The target, uroporphyrin-III C-methyltransferase from Corynebacterium, possibly one domain of it: MSIHIAKVHDVLKGERTFGTTILVDRLWPRGVKKADLNPDLWLKGVAPSTELRTWFHHEPEKFEEFTTRYAAELDGCSSPDLQTLIDATSHPLTLLYGAADREHNHAIVLAQWLNERCLP
The starting binder, a minibinder of 69 residues: QRYFSRENGYIALYLYKQLLKMNARKGDRAKVELYRRKLEETYEKYRRYIPREDFEAVMREVEREIAAQ

The two are predicted to dock like this:
């Protein structure tokens, strides 16, 4: 299993992706044509809840608490999208995210959650 | 069985590095030590895939952040 992370706008500018491309945002990235991004999967059920995203509001100083709360959401997640994502870890995949902050975003947290839950 | 890779290890190192640096800036020494342990544990888990040099670079960055506070 190899997990990669890529920002949507970097991919649109030509950044290479690896394996299955999976958009993990709840909302489609604003101003992005589906034909231009063309992810293999859009698993909005694994994205942070609207409540958590609104509370976080891209404030880097909240990132540690965001990490804890998002991991807790994933631990209790019953969405079929989570099982689809877990199954996809048997092959290389790239998590696509739209957030502007490359250092403090949910894709990093999700990738580490997968590392801990899907590895022996 | 799932297969570990270098990329998976780098994600973990990156996350714990960022969390450590944030807590160093806040002066939360207990959390700095927590994430230092997480970094060390990550390297031990992935040492077959992550060059020691890369781990040491992460730790030097972390120590610079701590020292700057």
């Amino acid at each position: 299993m190899s997990i990669h992370i890529a920002k949507v706008h970097d991919v649109l500018k030509g950044e290479r992706t690896f394996g299955t491309t999976i958009l993990v945002d709840r909302l489609w990235p604003r101003g992005v044509k589906k034909a231009d991004l063309n992810p293999d999967l859009w698993l909005k059920g694994v994205a942070p809840s609207t409540e958590l995203r609104t509370w976080f509001h891209h404030e880097p100083e909240k990132f540690e608490e965001f990490t804890t709360r998002y991991a807790a959401e994933l631990d209790g997640c019953s969405s079929p999208d989570l099982q689809t994502l877990i199954d996809a870890t048997s092959h290389p995949l790239t998590l696509l995210y739209g957030a502007a902050d490359r250092e403090h975003n949910h894709a990093i947290v999700l990738a580490q959650w997968l590392n801990e839950r899907c590895l022996p | 069985q799932r297969y570990f890779s270098r990329e998976n290890g780098y994600i973990a190192l990156y996350l714990y590095k960022q969390l450590l640096k944030m807590n160093a800036r806040k002066g939360d020494r207990a959390k700095v030590e927590l994430y230092r342990r997480k970094l060390e544990e990550t390297y031990e888990k992935y040492r077959r895939y992550i060059p020691r040099e890369d781990f040491e670079a992460v730790m030097r960055e972390v120590e610079r952040e701590i020292a700057a506070q």

The site was a mixed surface. The target offered its first strand (M1 to H4), a greasy and polar helix face (I108, A111, Q112, N115, E116), the chain end near C118 and L119, and a second helix carrying E61, F63 and E64. The starting binder met the chain end with its opening loop, ran its first helix across the middle, and sent K31 and Y35 from its second helix to E64. Every pose and every binding effect described here was computed; nothing was measured, and whether any of these designs really binds is unknown. Each candidate was compared with the reference, the best design so far.

We began in the binder's opening loop, with R to E at position 2. This mutation was predicted to diminish binding, so the starting design stayed the reference. R2 had hydrogen-bonded to the target's T89 and to the backbone of C118, while also resting on C118. E2 kept none of that. The likely reason is charge: a positive side chain had been replaced by a negative one.

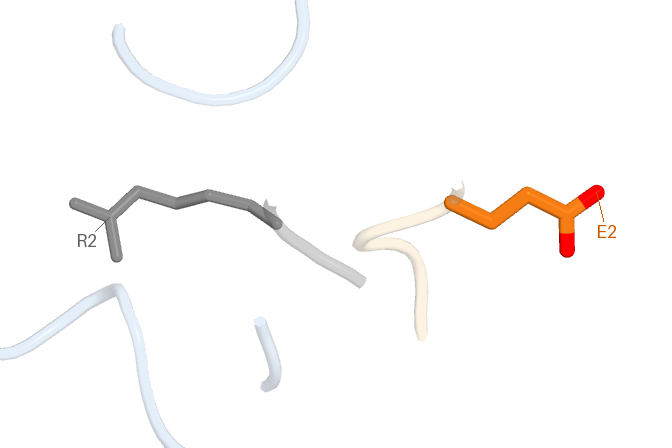
Close-up of R2E, with the old binder laid onto the new pose, the old side chain gray and the new one orange; no target residue, which would be blue, is close enough to be drawn. Here and below, any dashes link polar atoms that lie close in one sampled model; the description keeps to bonds found in a majority of the models.

The next candidate paired Y to F at position 16, on the first helix, with Y to F at position 46, on the second. Binding was predicted to stay about level, and the reference was kept. Y16 had hydrogen-bonded to the target's Q112 and E116; F16 lay against Q112 instead. F46 settled on L119, which Y46 had only grazed. Perhaps the new greasy contacts offset the lost polar ones, but the pair can't be separated.

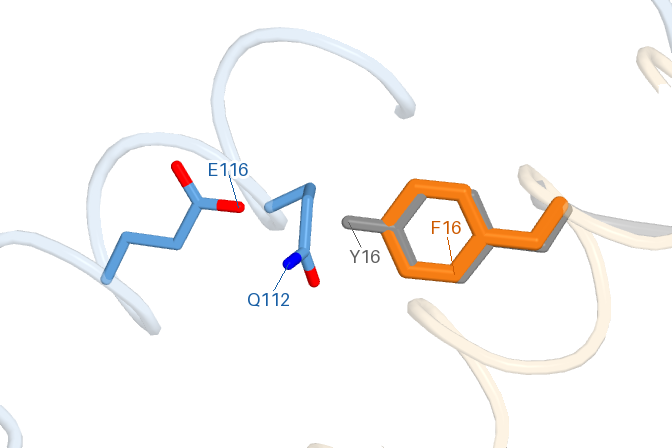
Close-up of Y16F, with target residues Q112 and E116.

Then came R to I at position 2 together with Y to H at position 16. The pair was predicted to diminish binding strongly, and the reference didn't change. Neither new side chain held a lasting contact with the target. Elsewhere, the binder's N8 lost hydrogen bonds to M1 and N115, and I11 came away from I3. Isoleucine can't replace arginine's charge or hydrogen bonds, which may be part of the story, but the two mutations came together.

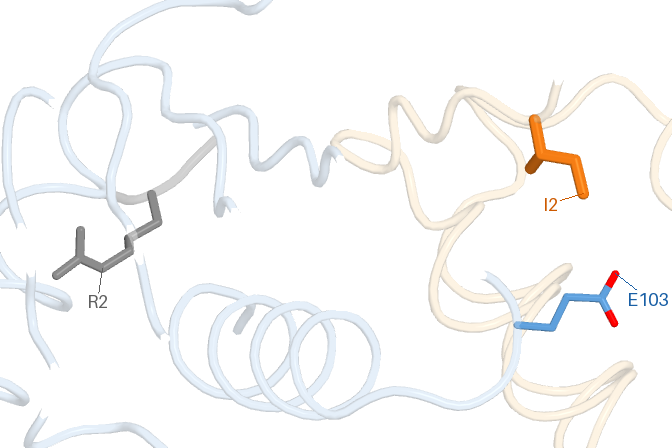
Close-up of R2I, with the old binder laid onto the new pose and target residue E103.

Another candidate joined R to H at position 2 with L to E at position 19, in the first helix. Binding was predicted to diminish strongly, and the reference stood. In the reference, L19 lay against the target's F63 and E64. The model gave no trustworthy placement for the variant, so its new contacts can't be read. An acid put beside E64 would be expected to meet repulsion, though the change at position 2 may have contributed too.

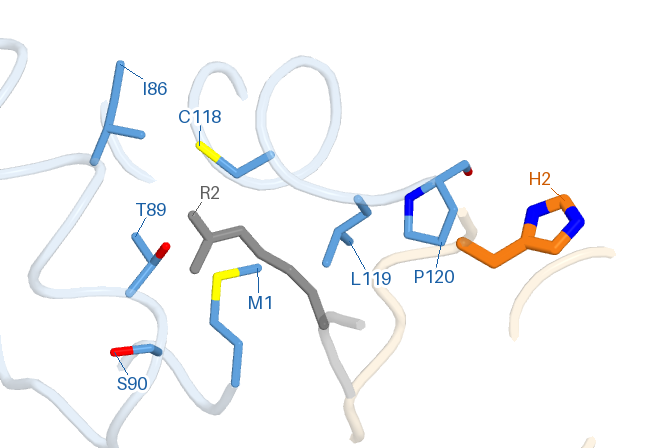
Close-up of R2H, with the variant laid onto the earlier design's pose and target residues M1, I86, T89, S90, C118, L119 and P120.

Q to T at position 18, further along the same helix face, was tried alone. It was predicted to boost binding, and it became the new reference. Q18 had hydrogen-bonded to the target's E103; T18 gave that up and rested on F63. The gain came despite losses elsewhere: N8 dropped its bond to the backbone of M1, and Y14 left E103 and I108. A smaller, less polar side chain may simply suit the aromatic F63 better.

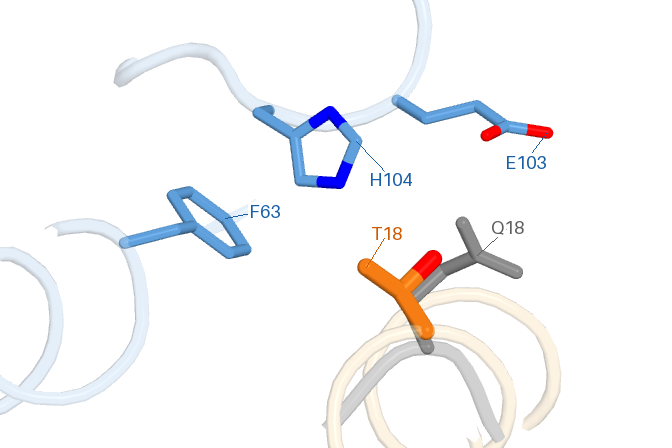
Close-up of Q18T, with target residues F63, E103 and H104.

On that new reference, E to Y at position 7, where the first helix begins, was combined with L to A at position 19. The pair was predicted to diminish binding strongly and was set aside. E7 had rested on the target's H4, and L19 on F63 and E64. The variant's pose was too uncertain to show what replaced them. Alanine is much smaller than leucine, so lost greasy surface is a fair suspicion, not an isolated cause.

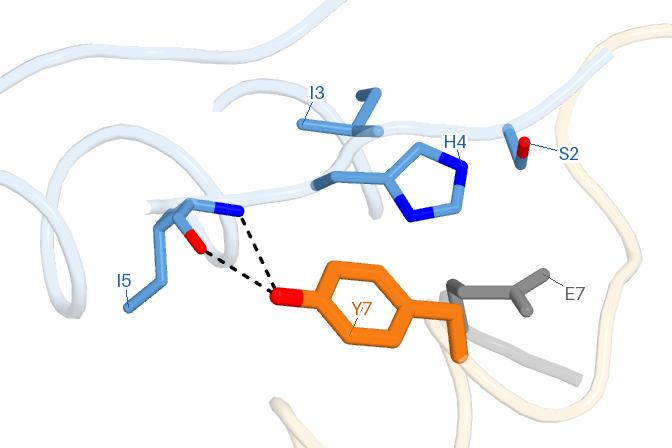
Close-up of E7Y, with target residues S2, I3, H4 and I5.

Position 19 changed again, L to S, this time with K to E at position 45 on the second helix. Binding was predicted to diminish strongly, leaving the reference as it was. Once more the pose couldn't be relied on. Before the change, L19 covered F63 and E64, while K45 only brushed P120. Serine is small and polar, a poor match for F63, but the charge reversal at 45 came along with it.

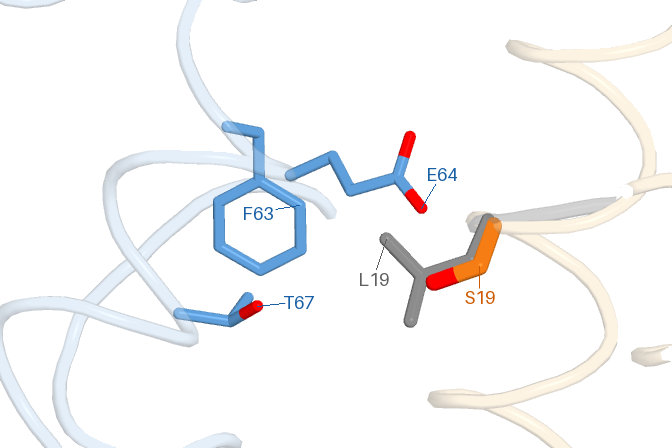
Close-up of L19S, with the variant laid onto the earlier design's pose and target residues F63, E64 and T67.

In the middle of the first helix, I to M at position 11 was joined by A to S at position 12. The two were predicted to diminish binding strongly, and the reference remained. I11 had nestled among the target's I3, I5, A111 and Q112; M11 kept only A111. S12 did gain a hydrogen bond to Q112, and Y3 came to rest on M1. Methionine is as greasy as isoleucine, so the difference may lie in shape.

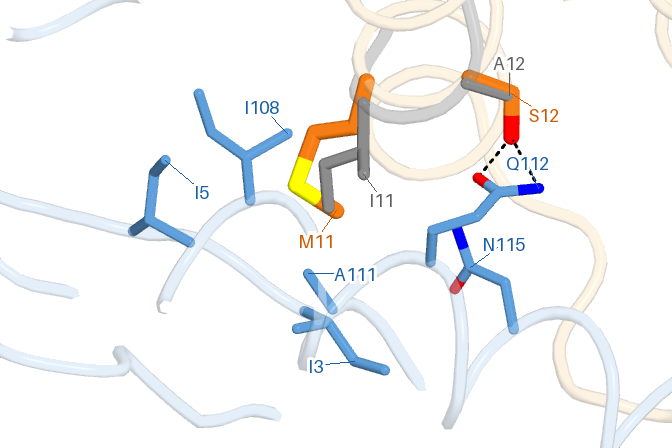
Close-up of I11M and A12S, with target residues I3, I5, I108, A111, Q112 and N115.

R to I at position 2 returned, now with K to Y at position 26, near the end of the first helix. This candidate was also predicted to diminish binding strongly, and the reference held. The contacts alone don't explain that. I2 rested on L119 and P120, which R2 had only grazed in this reference, and Y26 hydrogen-bonded to the backbone of E61. Both mutations did remove a positive charge, and K26 had sat near the acids E61 and E64, so charge may have mattered.

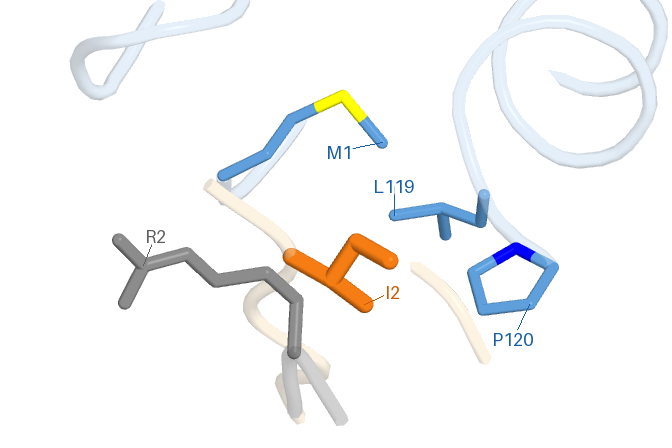
Close-up of R2I, with target residues M1, L119 and P120.

M to R at position 22, late in the first helix, was tested by itself. It was predicted to diminish binding strongly, so nothing was carried forward. M22 had lain against the target's E61 and F63. R22 shifted to P60, touching it and hydrogen-bonding to its backbone. That new bond apparently didn't repay the loss of F63, where a greasy side chain would be expected to do better than a charged one.

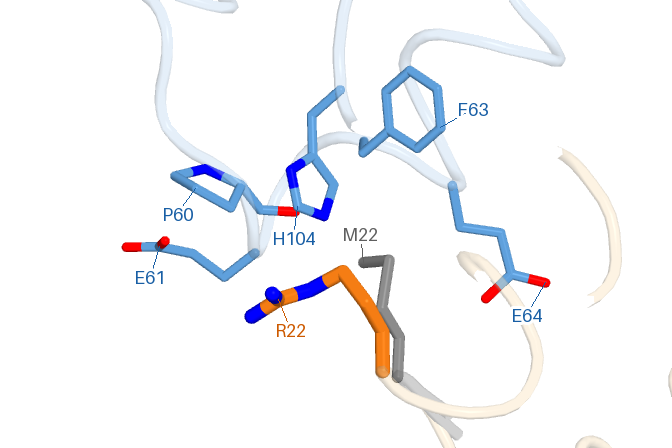
Close-up of M22R, with target residues P60, E61, F63, E64 and H104.

F to Y at position 4, in the opening loop, was paired with A to G at position 12. Together they were predicted to boost binding, and the pair became the reference. Y4 stayed on the target's L119 but left P120. G12 made a hydrogen bond to Q112 through its own backbone. Nearby, R2 settled on L119, and K45 hydrogen-bonded to that residue's backbone. The gain belongs to the pair, since neither mutation was tried alone.

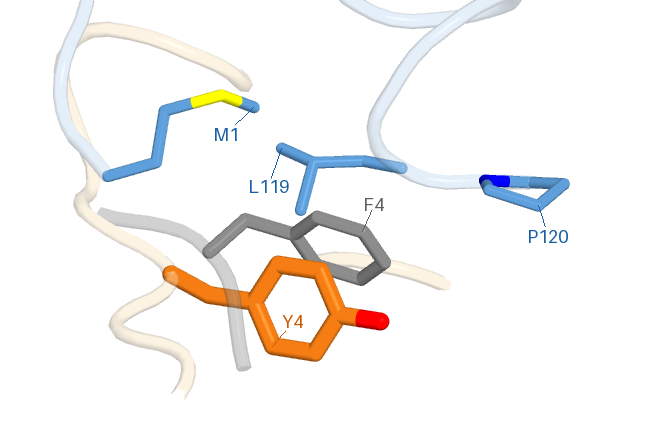
Close-up of F4Y, with target residues M1, L119 and P120.

Two tryptophans followed: R to W at position 2 and L to W at position 15, the latter in the middle of the first helix. They were predicted to diminish binding strongly, and the reference stayed put. Yet W2 touched M1, T89 and C118, while W15 kept the target's F63, I108 and Q112 and added T67 and V109. On the debit side, R2's bond to the backbone of C118 disappeared, as did bonds from G12 and Y16 to Q112. Contacts don't settle the matter; excess bulk is one possibility.

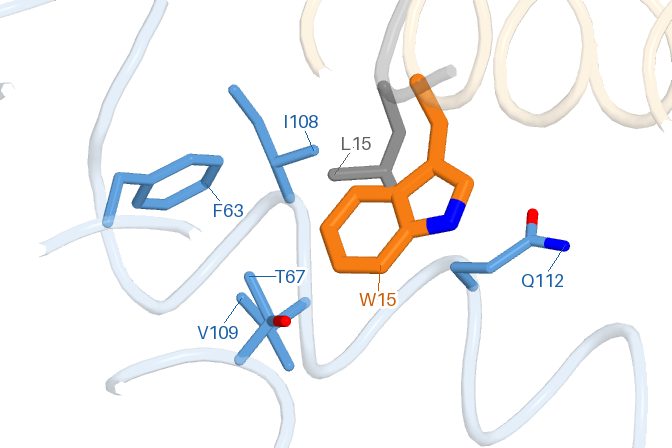
Close-up of L15W, with target residues F63, T67, I108, V109 and Q112.

N to Q at position 8, early in the first helix, came with M to S at position 22. Their joint effect was predicted to diminish binding strongly, and the reference was retained. Q8 preserved both hydrogen bonds to the target's N115, though it left L119. S22, by contrast, lost E61 and F63 and merely skimmed P60. The bonds from G12 to Q112 and from K45 to L119 also went. Serine's small, polar side chain is a plausible culprit, not a proven one.

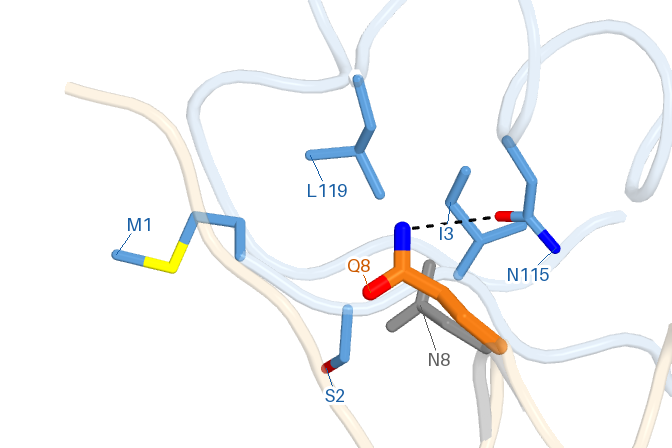
Close-up of N8Q, with target residues M1, S2, I3, N115 and L119.

Next, E to K at position 7 met I to T at position 11. The combination was predicted to diminish binding, and the reference was unchanged. K7 still rested on the target's H4. T11 hovered near I3, I5, A111 and Q112 without pressing firmly on any of them, although Y16 gained contact with Q112. Threonine is branched like isoleucine but smaller and more polar, which may suit this greasy pocket less well.

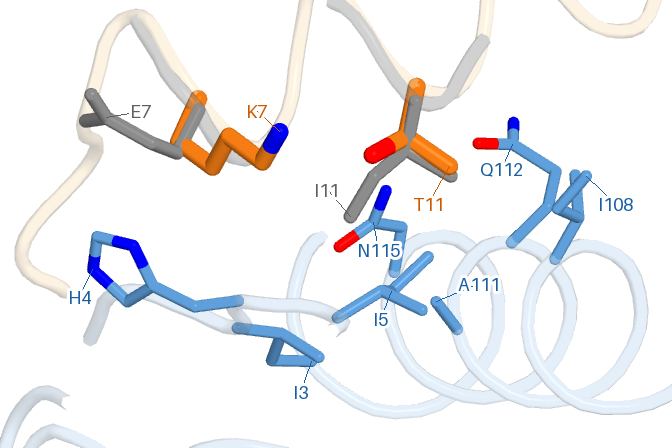
Close-up of I11T and E7K, with target residues I3, H4, I5, I108, A111, Q112 and N115.

R to Y at position 2 was combined with L to H at position 19. The result was predicted to diminish binding, and the reference carried on. Y2 found no lasting contact, giving up R2's hold on C118 and L119. H19 looked busier than leucine, keeping F63 and E64 while adding T67 with a hydrogen bond, but M22 slipped off F63. Extra polar contact at 19 evidently didn't make up for the rest.

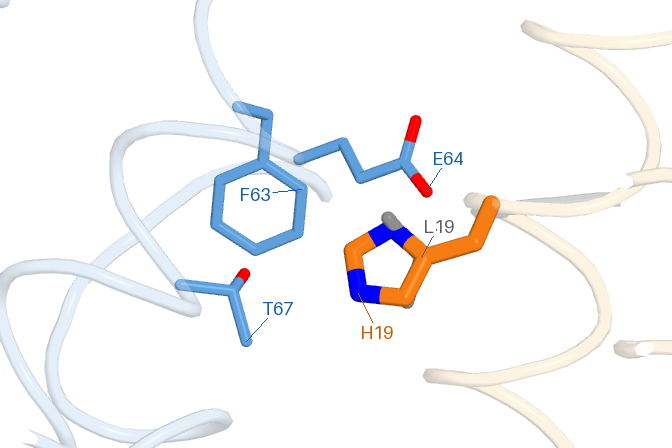
Close-up of L19H, with target residues F63, E64 and T67.

Y to I at position 14, on the first helix, arrived with Y to V at position 49, in a loop beyond the second. This pair was predicted to boost binding and became the reference. Y14 had lacked a lasting contact; I14 rested on the target's I108, a natural match of greasy side chains. Position 49 touched nothing before or after. The backbones of S5 and M1 also bonded, and Y46 settled on L119. The contacts point to position 14, but no single mutation was isolated.

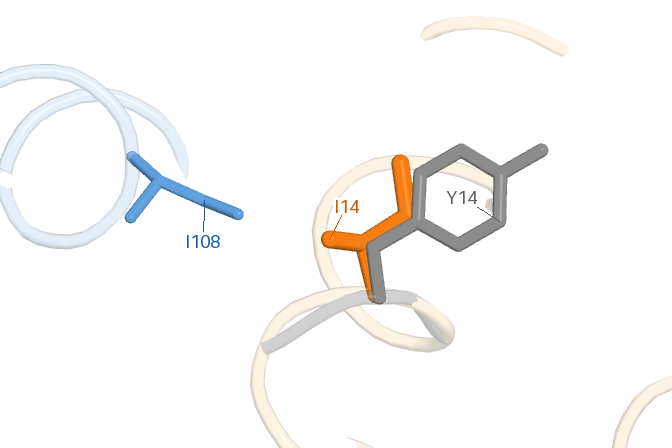
Close-up of Y14I, with target residue I108.

E to K at position 7 then appeared alone. It was predicted to diminish binding, so the reference kept its glutamate. K7 still lay against H4, so the local contact explains little. Further off, R2 left C118 and L119, and Y3 lost its backbone bond to M1, while N8 gained contact with N115. Reversing the charge may have disturbed this corner, but that is only an inference.

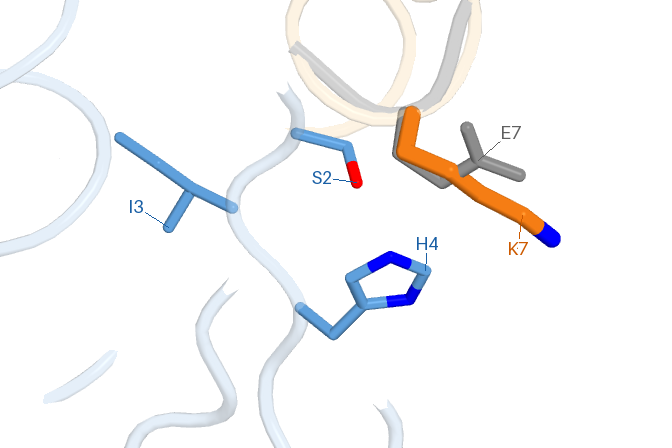
Close-up of E7K, with target residues S2, I3 and H4.

Two aromatic swaps went in together on the first helix: L to F at position 19 and M to Y at position 22. They were predicted to diminish binding, and the reference was kept. F19 held the target's F63 and E64 and added T67. Y22 stayed on E61, with a hydrogen bond to its backbone, but lost F63. R2, I11 and G12 each gave up a contact as well. Larger rings may fit this stretch less comfortably than leucine and methionine.

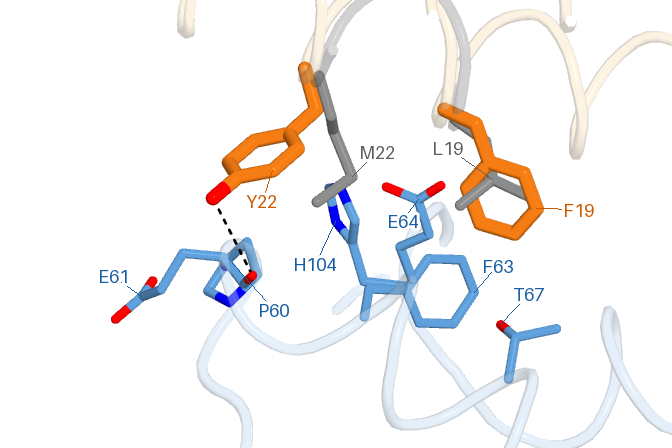
Close-up of L19F and M22Y, with target residues P60, E61, F63, E64, T67 and H104.

The overall best was therefore the reference carrying Q18T, F4Y, A12G, Y14I and Y49V, predicted to bind far better than the starting design: QRYYSRENGYIGLILYKTLLKMNARKGDRAKVELYRRKLEETYEKYRRVIPREDFEAVMREVEREIAAQ

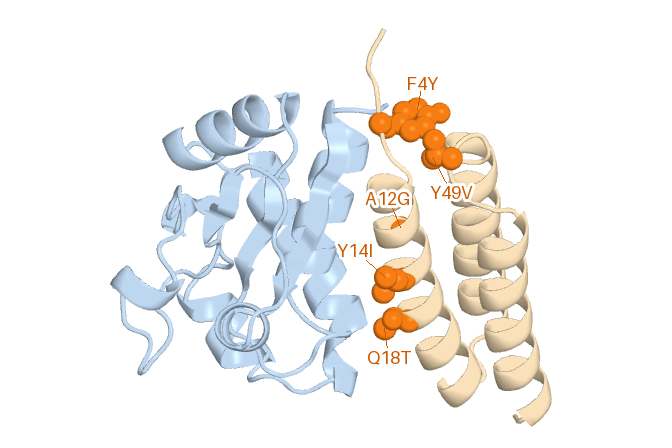
The whole final complex, with the target pale blue, the binder pale orange, and the side chains that differ from the start shown as orange spheres.

So what does this target want from a binder? The predictions favor a greasy stripe along the first helix. I11 sits against the target's I3, A111 and Q112; I14 on I108; L15 on F63, I108 and Q112; L19 on F63 and E64; M22 on E61 and F63. At 22, arginine alone was strongly unfavorable, and the serine and tyrosine pairs also lost ground. At 19, acidic, small, polar and larger aromatic replacements all came out worse, though always with a second mutation. Threonine at 18 is the clearest single gain.

Around that stripe, the predictions favor keeping arginine at 2, where it reaches C118 and L119. Every replacement there fared worse, but only glutamate was tested alone. Glutamate at 7 is preferred to lysine, even though both touch H4. Glycine at 12 and tyrosine at 4 came as a winning pair, so their shares remain unknown. Position 16 seems to tolerate losing its hydroxyl, at least alongside Y46F. N23, K26, K31 and Y35 gather around the acidic E64, a sensible match for the positive side chains, though only K26 was ever changed, and never alone.

What to avoid, on these predictions, is charge or small polar groups against F63, and extra bulk added just to collect contacts. Several candidates gained contacts and still lost predicted binding, so a new contact is worth having only if the neighbors keep theirs.